A surface that mixes exposed hydrocarbon with charged side chains poses a double problem: a binder must cover the nonpolar patches while compensating the polar groups for the water it displaces. Here that surface belonged to 5-formyltetrahydrofolate cyclo-ligase from the Terrabacteria group, and the binder was a nanobody of 114 residues. All structures and effects on binding were a prediction model's best guesses, and none was measured.

Target sequence: MNKELLREKYKLIRKSITEKNIKDNIIYNKVINDDIVKKCSTILIYASFKDEVDTLKLIKFFLQNKRVAVPKIENNNMNFYYIKSLEELKSGYFGILEPVSNDLVTDFSNCVCITPGICFDLNGNRIGYGKGFYDKFFNEVDIYKIGLCYKKCLVRKIDVNKFDKTVEKVITD

Starting nanobody: QVQLVESGGGLVQAGGSLRLSCAASGSVSSIKLTGWYRQAPGKQRELVAAILRRGGTIYADSVKGRFTLSRDNAKNTVYLQMNSLKPEDTAVYYCNVLAVQEYWGQGTQVTVSS

Modelled complex:
């Protein structure tokens, strides 16, 4: 099954997920208890939108004792900006929360990237939204990557090209 | 199947150095990350340091500046150089490899005397 067909299918599956609050809480607890997450100093994390796995609780938790950065798309490039609170996220393009901060992340040592995706496979391959922002970012930055998806969005196999980057770990409910 | 053999542990005085080795054998393709964990008596196992396939590293704050990871890809071996050792570093050190699934070594004891 090609990437576009997987993308369309699993967008619908994710939109229909039941018991989202329970599943988000299971994923939350698995993320905060990951051994590498516990020891890293900086979390790069998306601000969840619509039917994505919820990350706003994770952001609030991590701000207590870590540096947290949230992505912003600028001129077809993705950059991460540090935030000090959820109030530094404002509604931007299509209602997606983005940081108002100017504090750009340039040092990626001891970082973990919490990575969104429509679906993942067991090898850590990912179907994103079709713009390749995370693949471009990961090509330039070598960072520990955790993908979040609901169990129903974990597929057996995703066909990849040479520019696609895998995540090291996939966390599901 | 991946098998891991740790070596290089032992007894050392505070301020001393040890070098741990983790040699991987078997089906070593697709290793994404190799790490060192430690467990002191009565404590939970914790990450010490990890190295990604492309060389990126993560260190626990308690060991930054004192411990250094390196890798020999030809030997499928990851090294942990431990300098300026403290009694608080006393633990069993475990090699861990993340691929499709996770593999653990048997552990090697490091004891730092005052």
């Amino acid at each position: 099954m090609n990437k576009e067909l997987l993308r369309e299918k699993y967008k619908l599956i994710r939109k229909s997920i039941t018991e989202k609050n329970i599943k988000d809480n299971i994923i939350y607890n698995k993320v905060i208890n990951d051994d590498i997450v516990k020891k890293c100093s900086t979390i790069l994390i998306y601000a969840s939108f619509k039917d994505e796995v919820d990350t706003l609780k994770l952001i609030k938790f991590f701000l207590q004792n870590k540096r947290v950065a949230v992505p912003k798309i600028e001129n077809n490039n993705m950059n991460f900006y540090y935030i000090k609170s959820l109030e530094e996220l404002k509604s931007g393009y299509f209602g997606i929360l983005e940081p108002v901060s100017n504090d750009l992340v340039t040092d990626f040592s001891n970082c973990v990237c919490i990575t969104p995706g429509i679906c993942f496979d067991l090898n850590g391959n990912r179907i994103g939204y079709g713009k390749g922002f995370y693949d471009k970012f990961f090509n330039e930055v070598d960072i520990y990557k955790i993908g979040l998806c609901y169990k129903k969005c974990l597929v057996r196999k995703i066909d990849v090209n040479k520019f696609d980057k895998t995540v090291e770990k996939v966390i599901t409910d | 199947q991946v098998q891991l053999v740790e070596s290089g542990g032992g007894l050392v005085q505070a301020g001393g150095s040890l070098r741990l080795s983790c040699a991987a054998s078997g089906s070593v393709s697709s290793i994404k990350l190799t790490g060192w964990y430690r467990q002191a008596p009565g404590k939970q196992r914790e990450l010490v340091a990890a190295i990604l396939r492309r060389g990126g590293t993560i260190y626990a704050d308690s060991v930054k500046g004192r411990f250094t990871l390196s890798r020999d890809n030809a030997k499928n071996t990851v090294y942990l150089q431990m300098n300026s050792l403290k009694p608080e570093d006393t633990a069993v050190y475990y090699c861990n490899v993340l691929a499709v699934q996770e593999y653990w070594g048997q552990g090697t004891q490091v004891t730092v005397s005052s």

Residues were numbered sequentially along each chain, without an antibody scheme. Each variant was made from the best design so far, called the parent.

The first variant combined R54W and Y59H in CDR2. Of the two designs, the parent was predicted to be by far the better binder. Its R54 had formed a salt bridge with target D142 and a hydrogen bond to the backbone of target F138, while its Y59 backbone had bonded to target N110. The variant could not be placed reliably on the target. Tryptophan cannot form that salt bridge, but the effects of the paired edits were not separable.

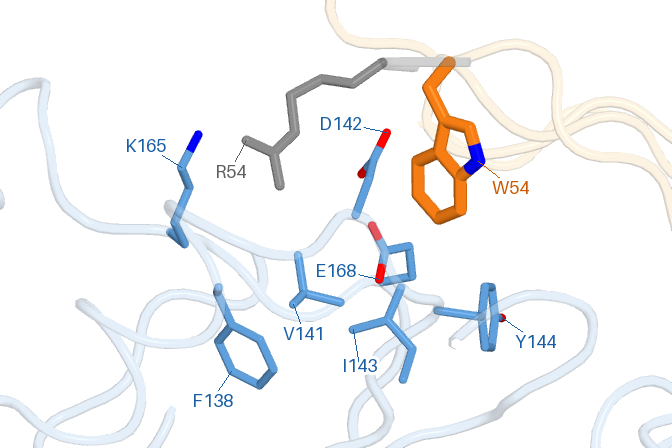
The R54W site, with the old side chain in gray, the new in orange, and target residues including F138 and D142 in blue. Here and below, any dashes link polar atoms that lie close in one sampled model; the text follows the consensus of the predictions, so the two can differ.

The binder was next modified through L33V in CDR1, G56S in CDR2 and V100I in CDR3, and its predicted affinity rose. Binder residue 33 kept its contact with target Y144 and exchanged target I36 for E168. Serine retained glycine's backbone hydrogen bond to target D142 and added bonds to both the side chain and backbone of that aspartate, although binder G55 lost its own bond there. Isoleucine, like valine, only grazed target L122 and N123. No single edit could be credited, and all three were carried forward.

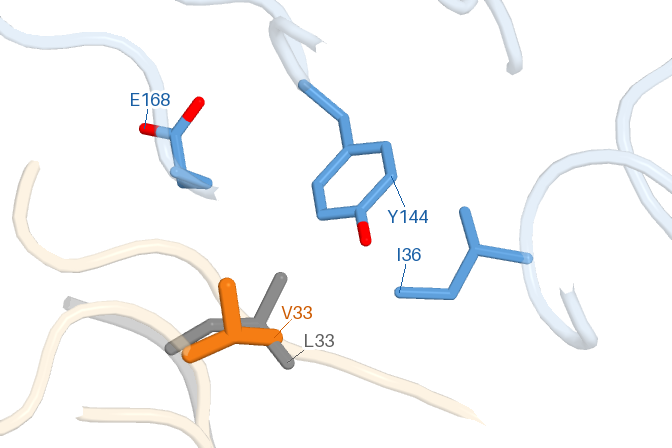
The L33V site beside target I36, Y144 and E168.

For predicted binding, L98R in CDR3 was beneficial, and it entered the parent. Leucine had rested against target E168 and K169. Arginine kept the K169 contact despite their like charges, and binder I100 settled against target N123. A flexible, charged side chain may have suited this polar patch better than leucine, though the contacts did not clearly explain the gain.

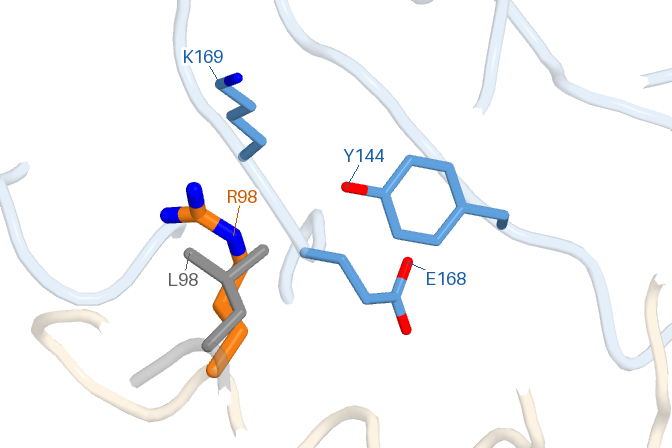
The L98R site with target Y144, E168 and K169.

With S29G in CDR1, binding was expected to decrease sharply relative to the parent, so serine stayed. Neither residue made a lasting contact with the target, leaving the loss unexplained by the interface. Glycine's greater backbone freedom may have loosened the loop.

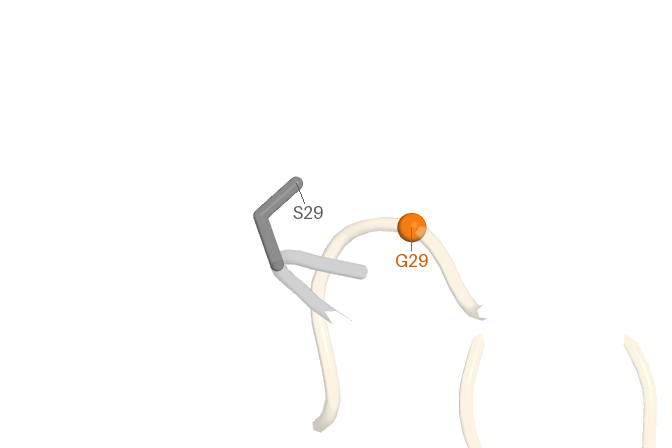
The S29G site, with the parent laid onto the variant's pose and no target residue near enough to draw.

Between the parent and the S56R variant, the predicted advantage lay heavily with the parent. Serine had fitted closely against target D142 and hydrogen-bonded to it, whereas arginine yielded no trustworthy complex. An opposite charge might seem ideal beside an aspartate, but there was probably too little room for so long a side chain.

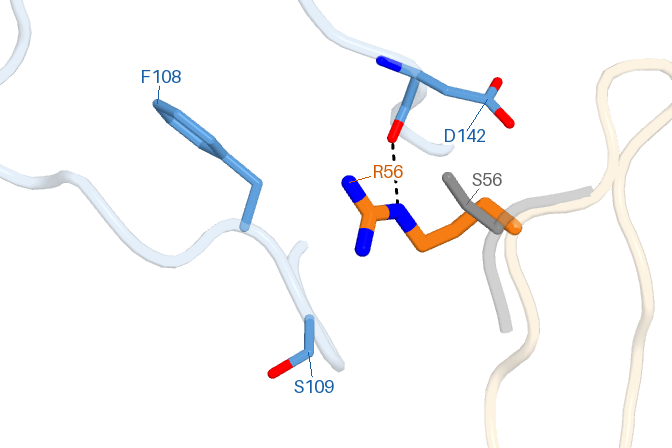
The S56R site with target F108, S109 and D142.

Through R53K in CDR2 and R98Y in CDR3, the binder's computed affinity fell, and neither edit was kept. Binder R53 had brushed target F163 and D164, while lysine found no steady partner. The tyrosine lay against target E168 as well as K169, but binder K32 lost its hydrogen bond to the backbone of target V167, and binder I100 lost its packing against target N123. These losses may have outweighed the added contact.

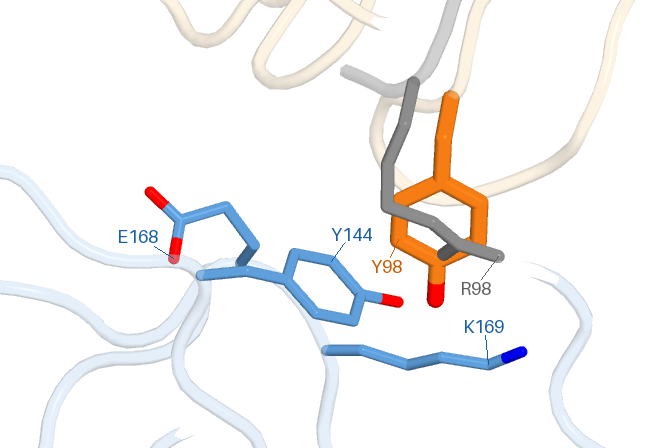
The R98Y site with target Y144, E168 and K169.

The CDR2 pair L52T and S56K was severely harmful to predicted binding and was discarded. Binder L52 had covered target D142, I143 and Y144, with binder S56 bonded to the same aspartate; afterward, no dependable binding arrangement emerged. Threonine offered less nonpolar surface and lysine added bulk, so either or both could have been responsible.

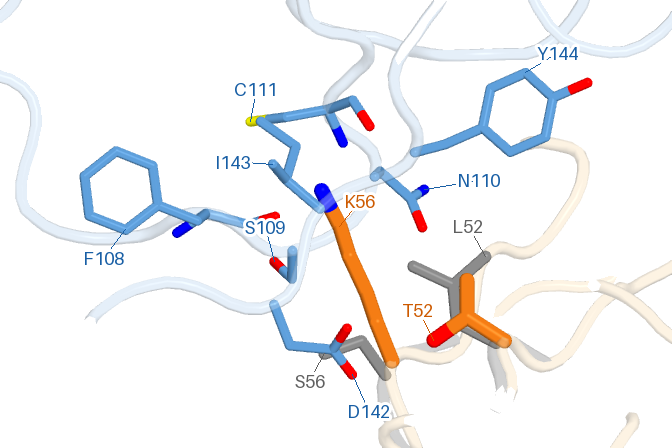
The L52T and S56K sites laid onto the parent's pose, near target D142, I143 and Y144.

Once I58P in CDR2 was combined with the reversion R98L, binding was expected to drop far below that of the parent, which was retained. Binder I58 had leaned on target N110 and Y144, and binder R98 on target K169, but the variant's placement was uncertain. Leucine had already been the less favored residue at 98, and proline, lacking a backbone NH, may also have distorted the strand around 58.

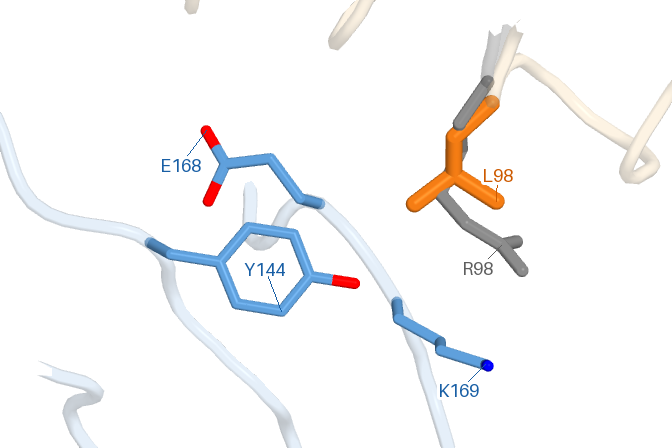
The R98L site with target Y144, E168 and K169.

Of the parent and the V28T variant, neither was predicted to be the better binder, and the parent stood. This CDR1 position had no steady target contact with either residue. Exchanging a methyl group for a hydroxyl preserved the branched shape and apparently mattered little.

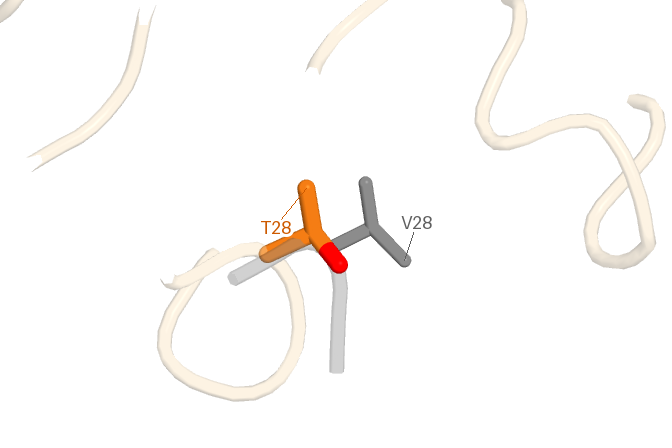
The V28T site, with no target residue within drawing range.

The binder was then modified through I58Y, and its modelled affinity rose. Tyrosine kept isoleucine's contacts with target N110 and Y144, reached target I36 and C111, and hydrogen-bonded to the backbones of target C111 and Y144. Its ring plausibly filled more space while delivering a hydroxyl to polar partners. Elsewhere, binder Y37 gained a hydrogen bond to target D35 and binder A50 met target I36, although the salt bridge from binder E46 to target K39 was lost. This variant became the parent.

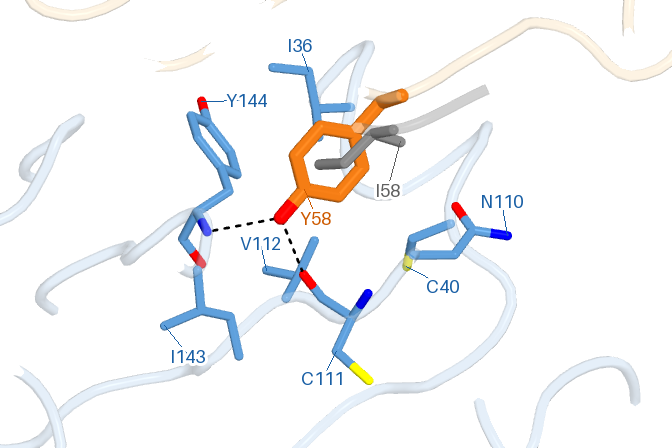
The I58Y site among target I36, N110, C111 and Y144.

Together, V28T and S56A were beneficial for predicted binding, and both were kept. Threonine again had no steady target contact. Alanine gave up serine's side-chain hydrogen bonds but preserved the backbone bond and packing with target D142, and binder L52 regained contact with target E168. Since V28T alone had been neutral in an earlier parent, S56A seemed the likelier contributor, though it was never tested alone. Small size apparently mattered more at 56 than a hydroxyl did.

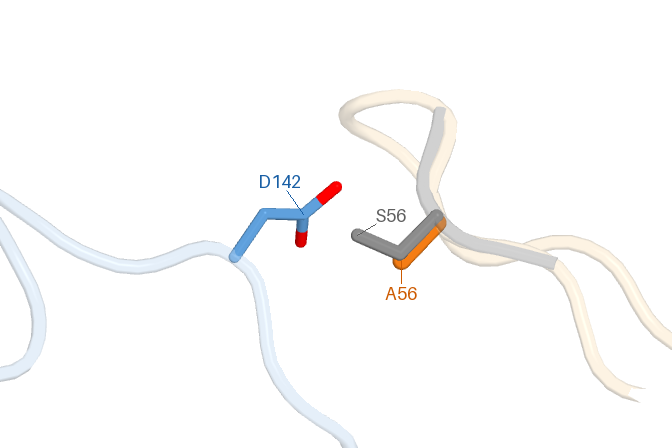
The S56A site beside target D142.

When R54W was considered alone, binding was expected to decrease greatly, and arginine stayed. In the parent it had paired with target D142 and bonded to the backbones of target F138 and V141. The variant adopted a different pose, with tryptophan against target N77, F137, E140 and V141 and hydrogen-bonded to target N79. The shift suggested that arginine's charge and hydrogen bonds helped to orient the whole nanobody.

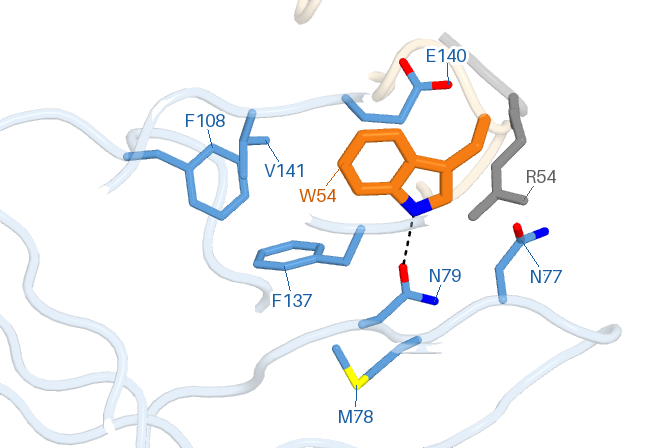
The R54W site, with the parent laid onto the variant's pose, near target N77, N79, F137, E140 and V141.

Of the parent and the I100S variant, the parent was the better predicted binder. Isoleucine had rested on target N123, whereas the shorter serine merely skimmed target L122 and N123. Binder R98 also lost a hydrogen bond that it had by then formed with target Y144, and lay against target K169 instead. Nonpolar bulk at 100 may therefore have helped to position CDR3.

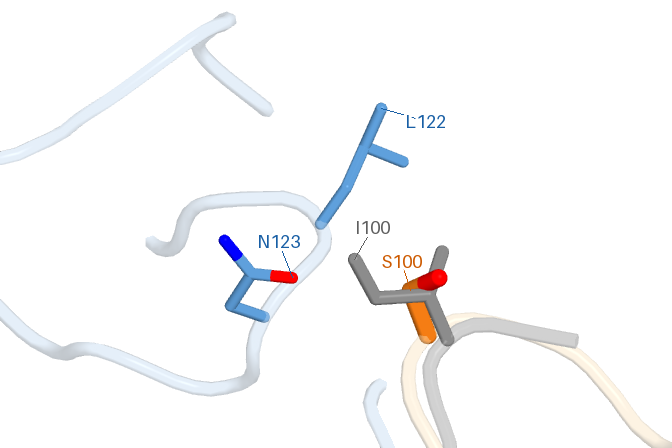
The I100S site with target L122 and N123.

With the binder modified through V33L and Y58S, predicted affinity fell steeply, and both edits were dropped. Binder V33 had touched target Y144 and E168, and binder Y58 had bridged the backbones of target C111 and Y144. No credible complex was found for the variant. Serine was probably too short to reach tyrosine's partners, although a contribution from V33L could not be excluded.

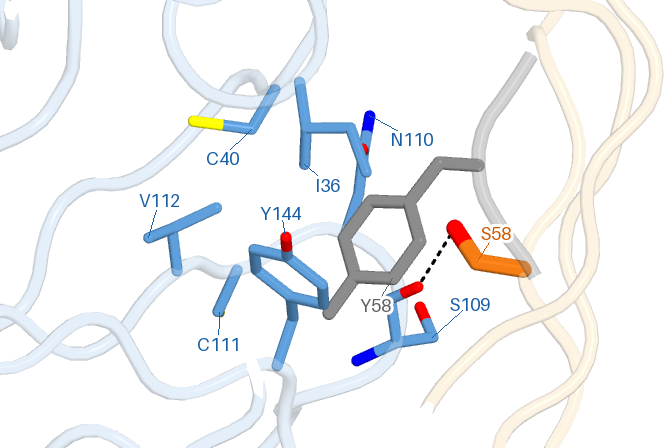
The Y58S site among target I36, N110, C111 and Y144.

For predicted binding, L52G was very harmful, and leucine remained. Its side chain had lain across target I143, Y144 and E168, and without it the nanobody had no well-defined position on the target. Glycine probably left a gap in the packing and may also have made CDR2 more flexible.

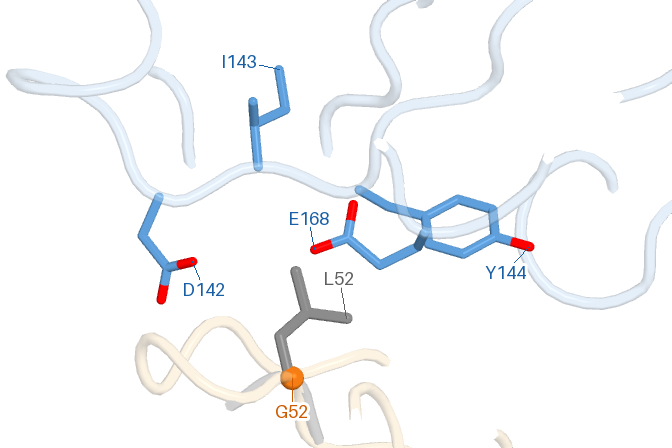
The L52G site laid onto the parent's pose, with target D142, I143, Y144 and E168.

The best design overall thus carried V28T, L33V, G56A, I58Y, L98R and V100I. It had a confidently modelled interface and was predicted to bind far better than the starting nanobody.

Final sequence: QVQLVESGGGLVQAGGSLRLSCAASGSTSSIKVTGWYRQAPGKQRELVAAILRRGATYYADSVKGRFTLSRDNAKNTVYLQMNSLKPEDTAVYYCNVRAIQEYWGQGTQVTVSS

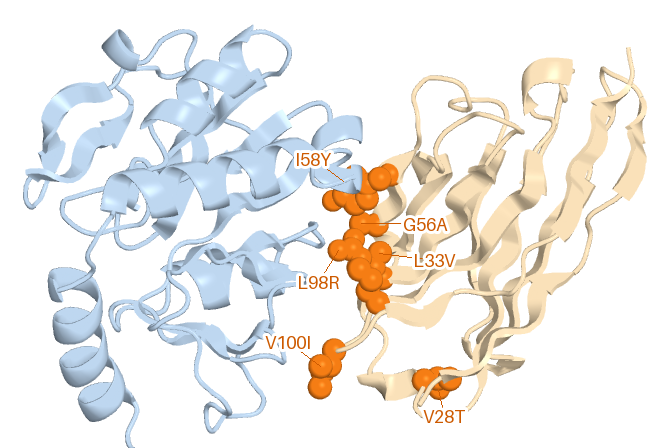
The whole final complex, with the target in pale blue, the binder in pale orange, and side chains that differ from the start as orange spheres.

The predictions favored a binder whose CDR2 fitted closely against target D142 to Y144. That meant leucine at binder position 52 for nonpolar packing, arginine at 54 for the salt bridge and backbone bonds, a small residue such as alanine at 56, and tyrosine at 58 for both packing and hydrogen bonding. Arginine at 98 and isoleucine at 100 were preferred in CDR3. Binder K32 and V33 added contacts around target E168, and framework Y37 and L47 met the target helix at D35, though none of these four was tested singly. The predictions disfavored glycine at binder positions 29 and 52, tryptophan at 54, long cationic side chains at 56 and serine at 100, as well as the combinations that put proline or serine at 58.